# Fitting a nanobody to a hexapeptide-repeat transferase

How does a binder cover a surface that is greasy in one place and charged in the next? This site on a hexapeptide-repeat transferase from Flavobacteriaceae mixes hydrophobic side chains, loop backbone and basic residues, and any polar group that gets buried needs a partner to replace the water it loses.

Target: MISKVRETLWHIISAYKIFVMNKIYGMHVDPSAKVSFKAKLDKSINPKGIYIGKYSRVLYQSVILAHDYSRALKVDTIIKNNCIIGIRAIIMPGITVHEHSVVASGSVVTKDVPPHCIVAGNPARVVKEGISVSNEGQIIR

Starting nanobody: QVQLQESGGGLVQAGGSLRLSCAASGNSYRSNYMGWYRQAPGKEREFVAAITEDGNTAYADSVKGRFTISRDNAKNTVYLQMNSLKPEDTAVYYCASILGTYWGQGTQVTVSS

All structures and binding outcomes here are computed, not measured. Numbering runs sequentially along each chain, without an antibody scheme. Every change is to the binder, and each variant is compared with the parent sequence, the best design so far.

## E53T+G100Y

Problem: Should I expect E53T+G100Y to leave binding intact, or alter it?

Solution: Alter it, for the worse, the prediction says, so the parent sequence stays. E53 in CDR2 forms a salt bridge with target K128, while G100 in CDR3 grazes target I87 and S105. The variant has no reliable pose, and either lost charge or added bulk could be responsible.

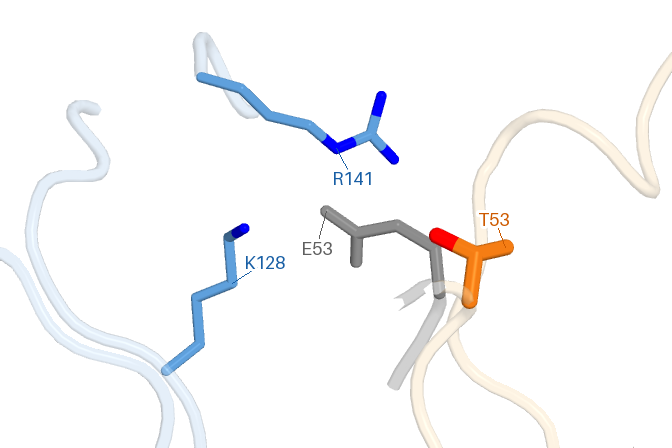
E53T overlaid on the parent's pose near target K128 and R141, with the old side chain gray, the new one orange and target residues blue. In every panel, a dashed line is a polar contact in that particular model; the text counts only contacts that most of the models share.

## A58R

Problem: Is binding enhanced by A58R?

Solution: No, predicted binding is greatly diminished. A58 in CDR2 rests against target A120, and with arginine the binder cannot be placed confidently. A long side chain probably lacks room here.

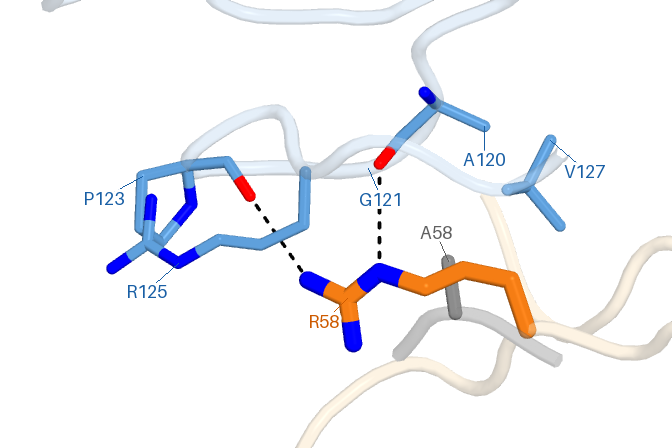
A58R with target A120, G121, P123, R125 and V127.

## E53D+T57Y

Problem: What is the expected outcome of E53D+T57Y?

Solution: Probably improved binding, and both CDR2 changes carry forward. The shorter D53 keeps the salt bridge to target K128. Where T57 only brushes target V127, Y57 makes a backbone hydrogen bond to target R125. Either change could supply the gain.

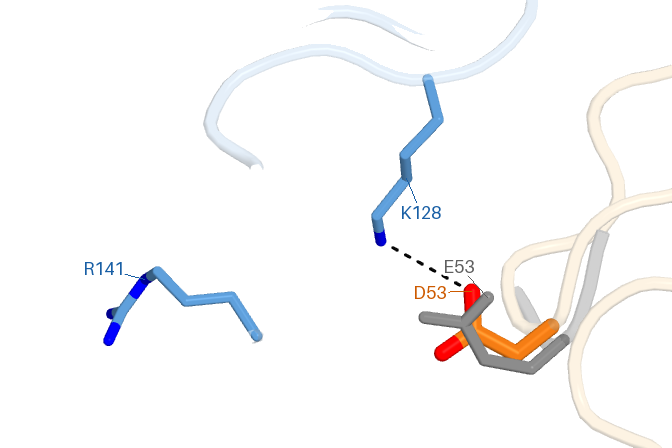
E53D with target K128 and R141.

## A58G+Y59W

Problem: Would A58G+Y59W be a step backward?

Solution: No, a predicted step forward, and both join the parent sequence. G58 gives up alanine's packing against target A120 and R125. Next door in CDR2, Y59 hardly meets the target, whereas W59 lies against target R125 and forms a backbone-to-backbone hydrogen bond with target N122. Binder Y33 also gains contact with target I139. Trimming one side chain while enlarging its neighbour may let the loop settle better.

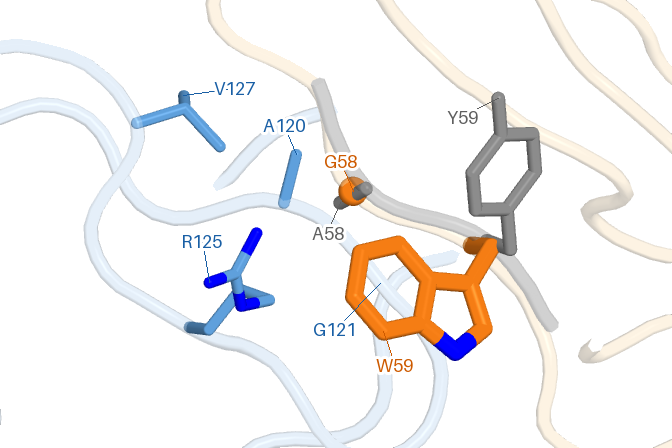
A58G+Y59W with target A120, G121, R125 and V127.

## G100N

Problem: Which binds more strongly, G100N or the parent sequence?

Solution: The variant is predicted to be stronger and becomes the parent. N100 packs against target S105, which glycine only skims. Binder I98 adds a backbone hydrogen bond to target S105 and contact with target I118, and binder D54 settles against target K128. These gains seem to outweigh the backbone hydrogen bond lost between binder L99 and target I87.

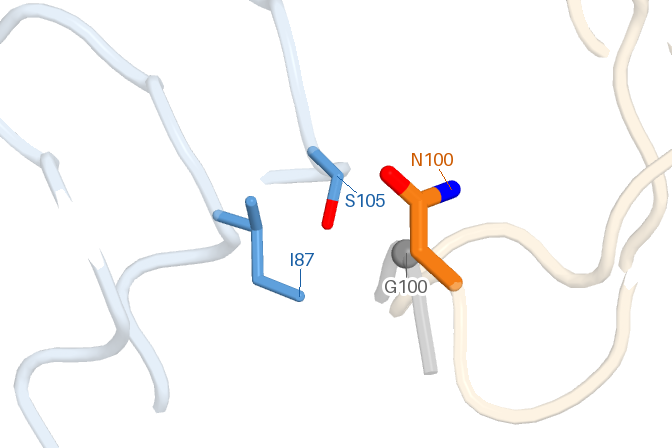
G100N with target I87 and S105.

## Y33Q+G58E

Problem: Should I expect Y33Q+G58E to leave binding intact?

Solution: No, expect it to be much worse. Y33 in CDR1 covers target I118, K128 and I139, while G58 sits near target A120. No dependable pose emerges. Losing the ring and crowding position 58 are both plausible causes.

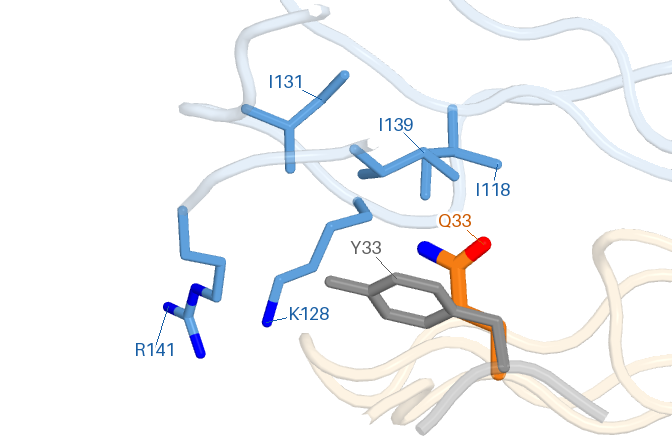
Y33Q overlaid on the parent's pose, with target I118, K128, I131, I139 and R141.

## Y33L+A50F

Problem: Does Y33L+A50F enhance binding?

Solution: No, modelled binding falls sharply, and the pose is uncertain. Leucine is hydrophobic but may not span target I118 and I139 as tyrosine does. A50 in CDR2 lightly touches target A120, where phenylalanine could be too large.

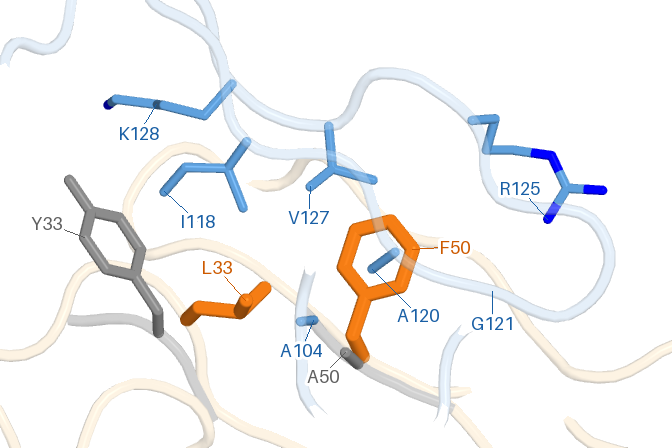
Y33L+A50F overlaid on the parent's pose, with target residues including I118, A120 and K128.

## D54G

Problem: What outcome should we expect from D54G?

Solution: Probably far weaker binding. D54 in CDR2 both packs against target K128 and pairs with its charge. Glycine has no side chain for either job, and no convincing complex appears. Because the change comes alone, it suggests that binder D53 cannot compensate, though added loop flexibility may also hurt.

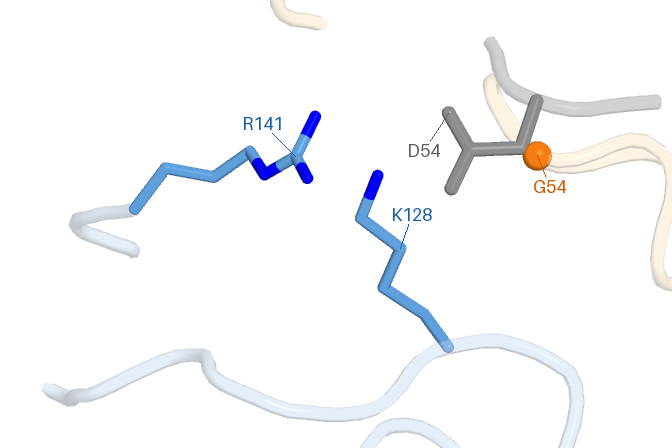
D54G overlaid on the parent's pose, with target K128 and R141.

## T52I+Y57E

Problem: Would T52I+Y57E set this binder back?

Solution: Yes, predicted binding worsens greatly. T52 in CDR2 lies against target V127 and hydrogen bonds to its backbone, while Y57 now only skirts target R125 and V127. Isoleucine's lack of a hydroxyl is a reasonable suspect, but two changes and an unreliable pose leave the cause open.

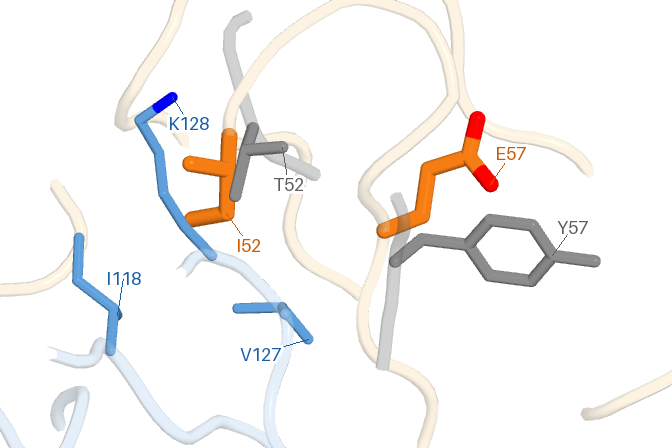
T52I+Y57E with target I118, V127 and K128.

## D53Q+L99F

Problem: How does D53Q+L99F rank against the parent sequence?

Solution: The parent is predicted to bind far more strongly. Its D53 forms salt bridges with target K128 and R141, and its L99 in CDR3 nestles against target I84 and V102. The variant cannot be positioned with confidence. Glutamine removes the charge, and phenylalanine may fit poorly.

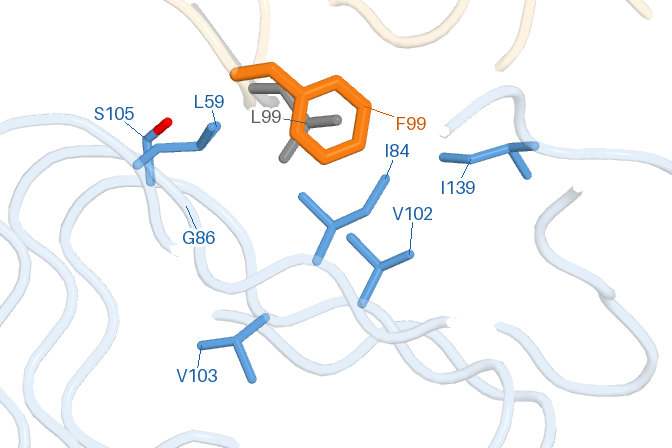
L99F with target residues including I84, G86, V102 and S105.

## D53G

Problem: Should D53G preserve binding, or shift it?

Solution: The prediction shifts it, much for the worse. Glycine removes the carboxylate that pairs with target K128 and R141, and no trustworthy pose remains. Charge pairing likely matters here, as it seems to at binder position 54.

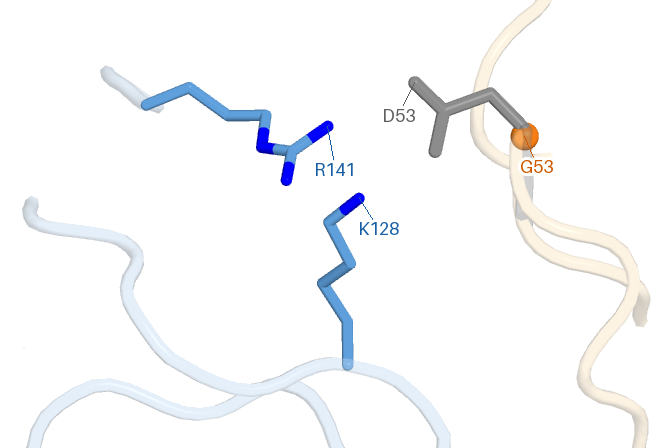
D53G overlaid on the parent's pose, with target K128 and R141.

## N100Y

Problem: Is binding enhanced by N100Y?

Solution: No, computed binding is diminished. Tyrosine keeps asparagine's packing against target S105 and adds target I87, so the contacts do not explain the decline. Touching more of the target is no guarantee of improvement.

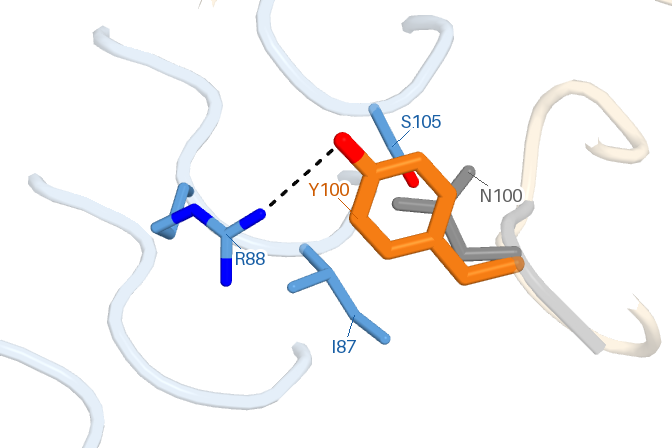
N100Y with target I87, R88 and S105.

## W59Y

Problem: What is the expected outcome of W59Y?

Solution: Probably much weaker binding. Tyrosine retains the backbone bond with target N122 but loses both packing and hydrogen bonding with target R125. Binder N100 also loses its packing against target S105. This reversal isolates tryptophan's value alongside G58, probably as a broad surface for the arginine to lie on.

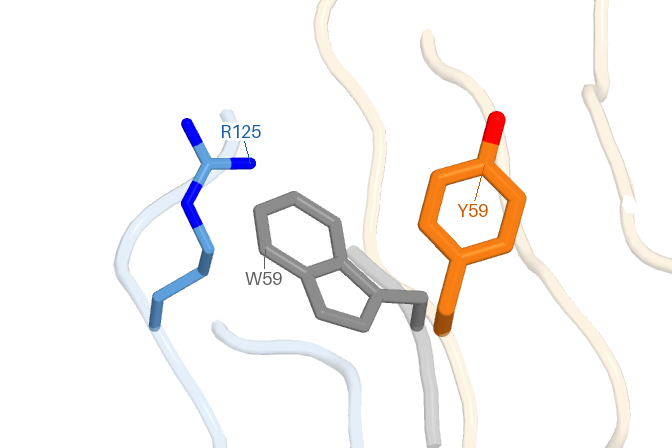
W59Y with target R125.

## Y33W

Problem: Would Y33W be a step backward?

Solution: Yes, a large one in predicted binding. Tyrosine fits against target I118, K128 and I139, but tryptophan yields no credible pose. Being aromatic is apparently insufficient, and tyrosine's size or hydroxyl may matter.

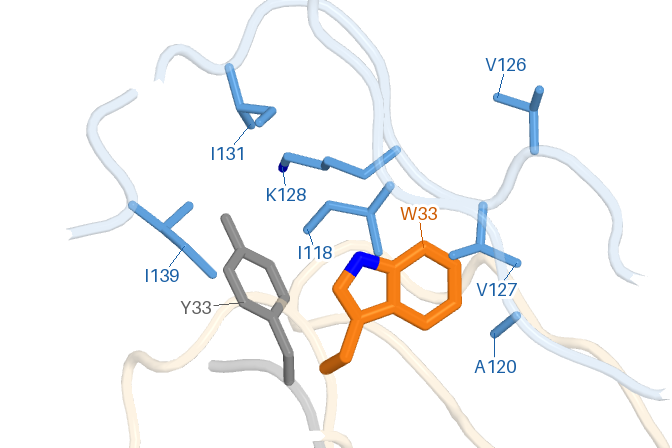
Y33W overlaid on the parent's pose, with target residues including I118, K128 and I139.

## Y33M+D53E

Problem: Which binds more strongly, Y33M+D53E or the parent sequence?

Solution: The parent, by a wide predicted margin. Methionine removes the ring beside target I118 and I139, while glutamate lengthens the acid facing target K128 and R141. The variant's placement is uncertain. E53 forms a salt bridge in the starting design, so suspicion leans toward Y33M, without proof.

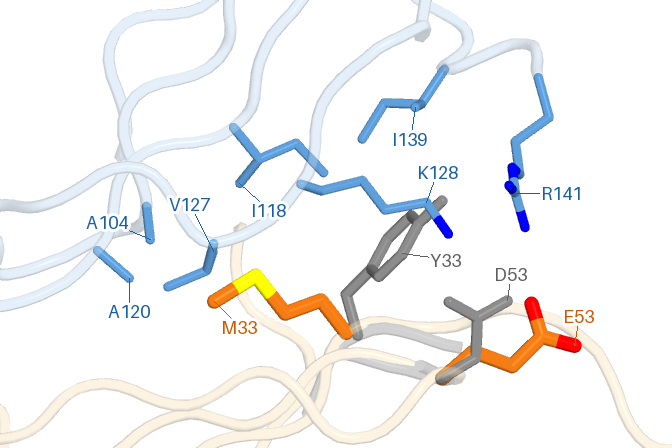
Y33M+D53E overlaid on the parent's pose, with target residues including I118, K128, I139 and R141.

## D54T+Y57D

Problem: Should I expect D54T+Y57D to leave binding intact?

Solution: No, expect a steep decline. Threonine cannot replace D54's salt bridge to target K128, and a new acid at position 57, near target R125, evidently does not compensate. No reliable structure shows how the two changes share the blame.

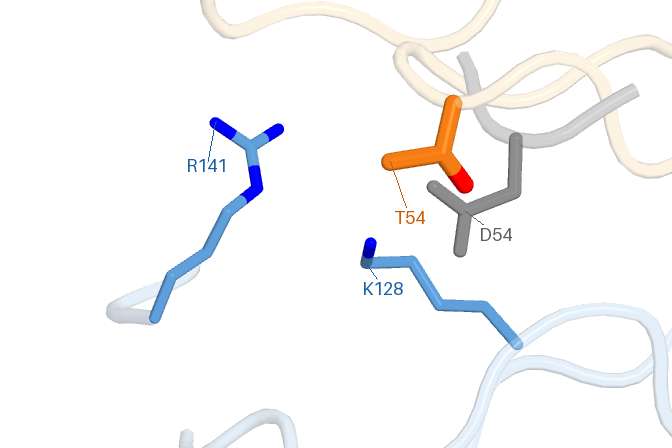
D54T with target K128 and R141.

## L99M

Problem: Does L99M enhance binding?

Solution: No, predicted binding is diminished. Methionine still meets target I84 and V102 and reaches target G86, but leucine's backbone hydrogen bond to target S105 disappears, as does binder D54's packing against target K128. Branched leucine may seat the loop better.

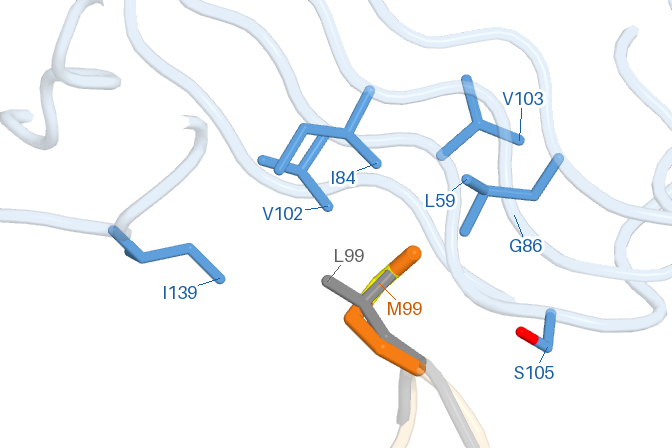
L99M with target residues including I84, G86, V102 and S105.

## The resulting design

The best design carries E53D+T57Y+A58G+Y59W+G100N. Its modelled interface is confident, and its predicted binding is far better than the starting nanobody's.

Final sequence: QVQLQESGGGLVQAGGSLRLSCAASGNSYRSNYMGWYRQAPGKEREFVAAITDDGNYGWADSVKGRFTISRDNAKNTVYLQMNSLKPEDTAVYYCASILNTYWGQGTQVTVSS

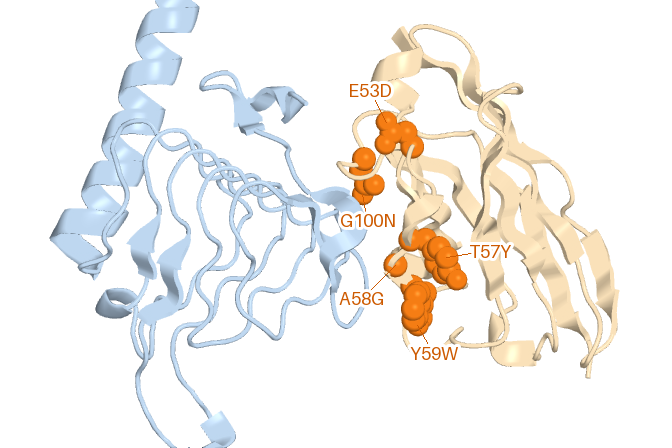
The final complex, with the target pale blue, the binder pale orange and side chains that differ from the start as orange spheres.

## What this target wants

The predictions favor aspartates at binder positions 53 and 54, both facing target K128, with D53 also reaching target R141. They favor aromatics matched to their places: tryptophan at 59 against target R125, and tyrosine at 33 against target I118, K128 and I139. In CDR3, they prefer leucine at 99 on target I84 and V102, and asparagine at 100 beside target S105.

Changes tested only in pairs also hint at keeping binder position 50 small and T52's hydroxyl beside the backbone of target V127. Binder Y37, E44, F47, N56, D61 and I98 make contacts too, but no variant tests them.

The modelled results argue against removing either aspartate, replacing Y33, putting long charged side chains at 58, or placing tyrosine at 59 or 100.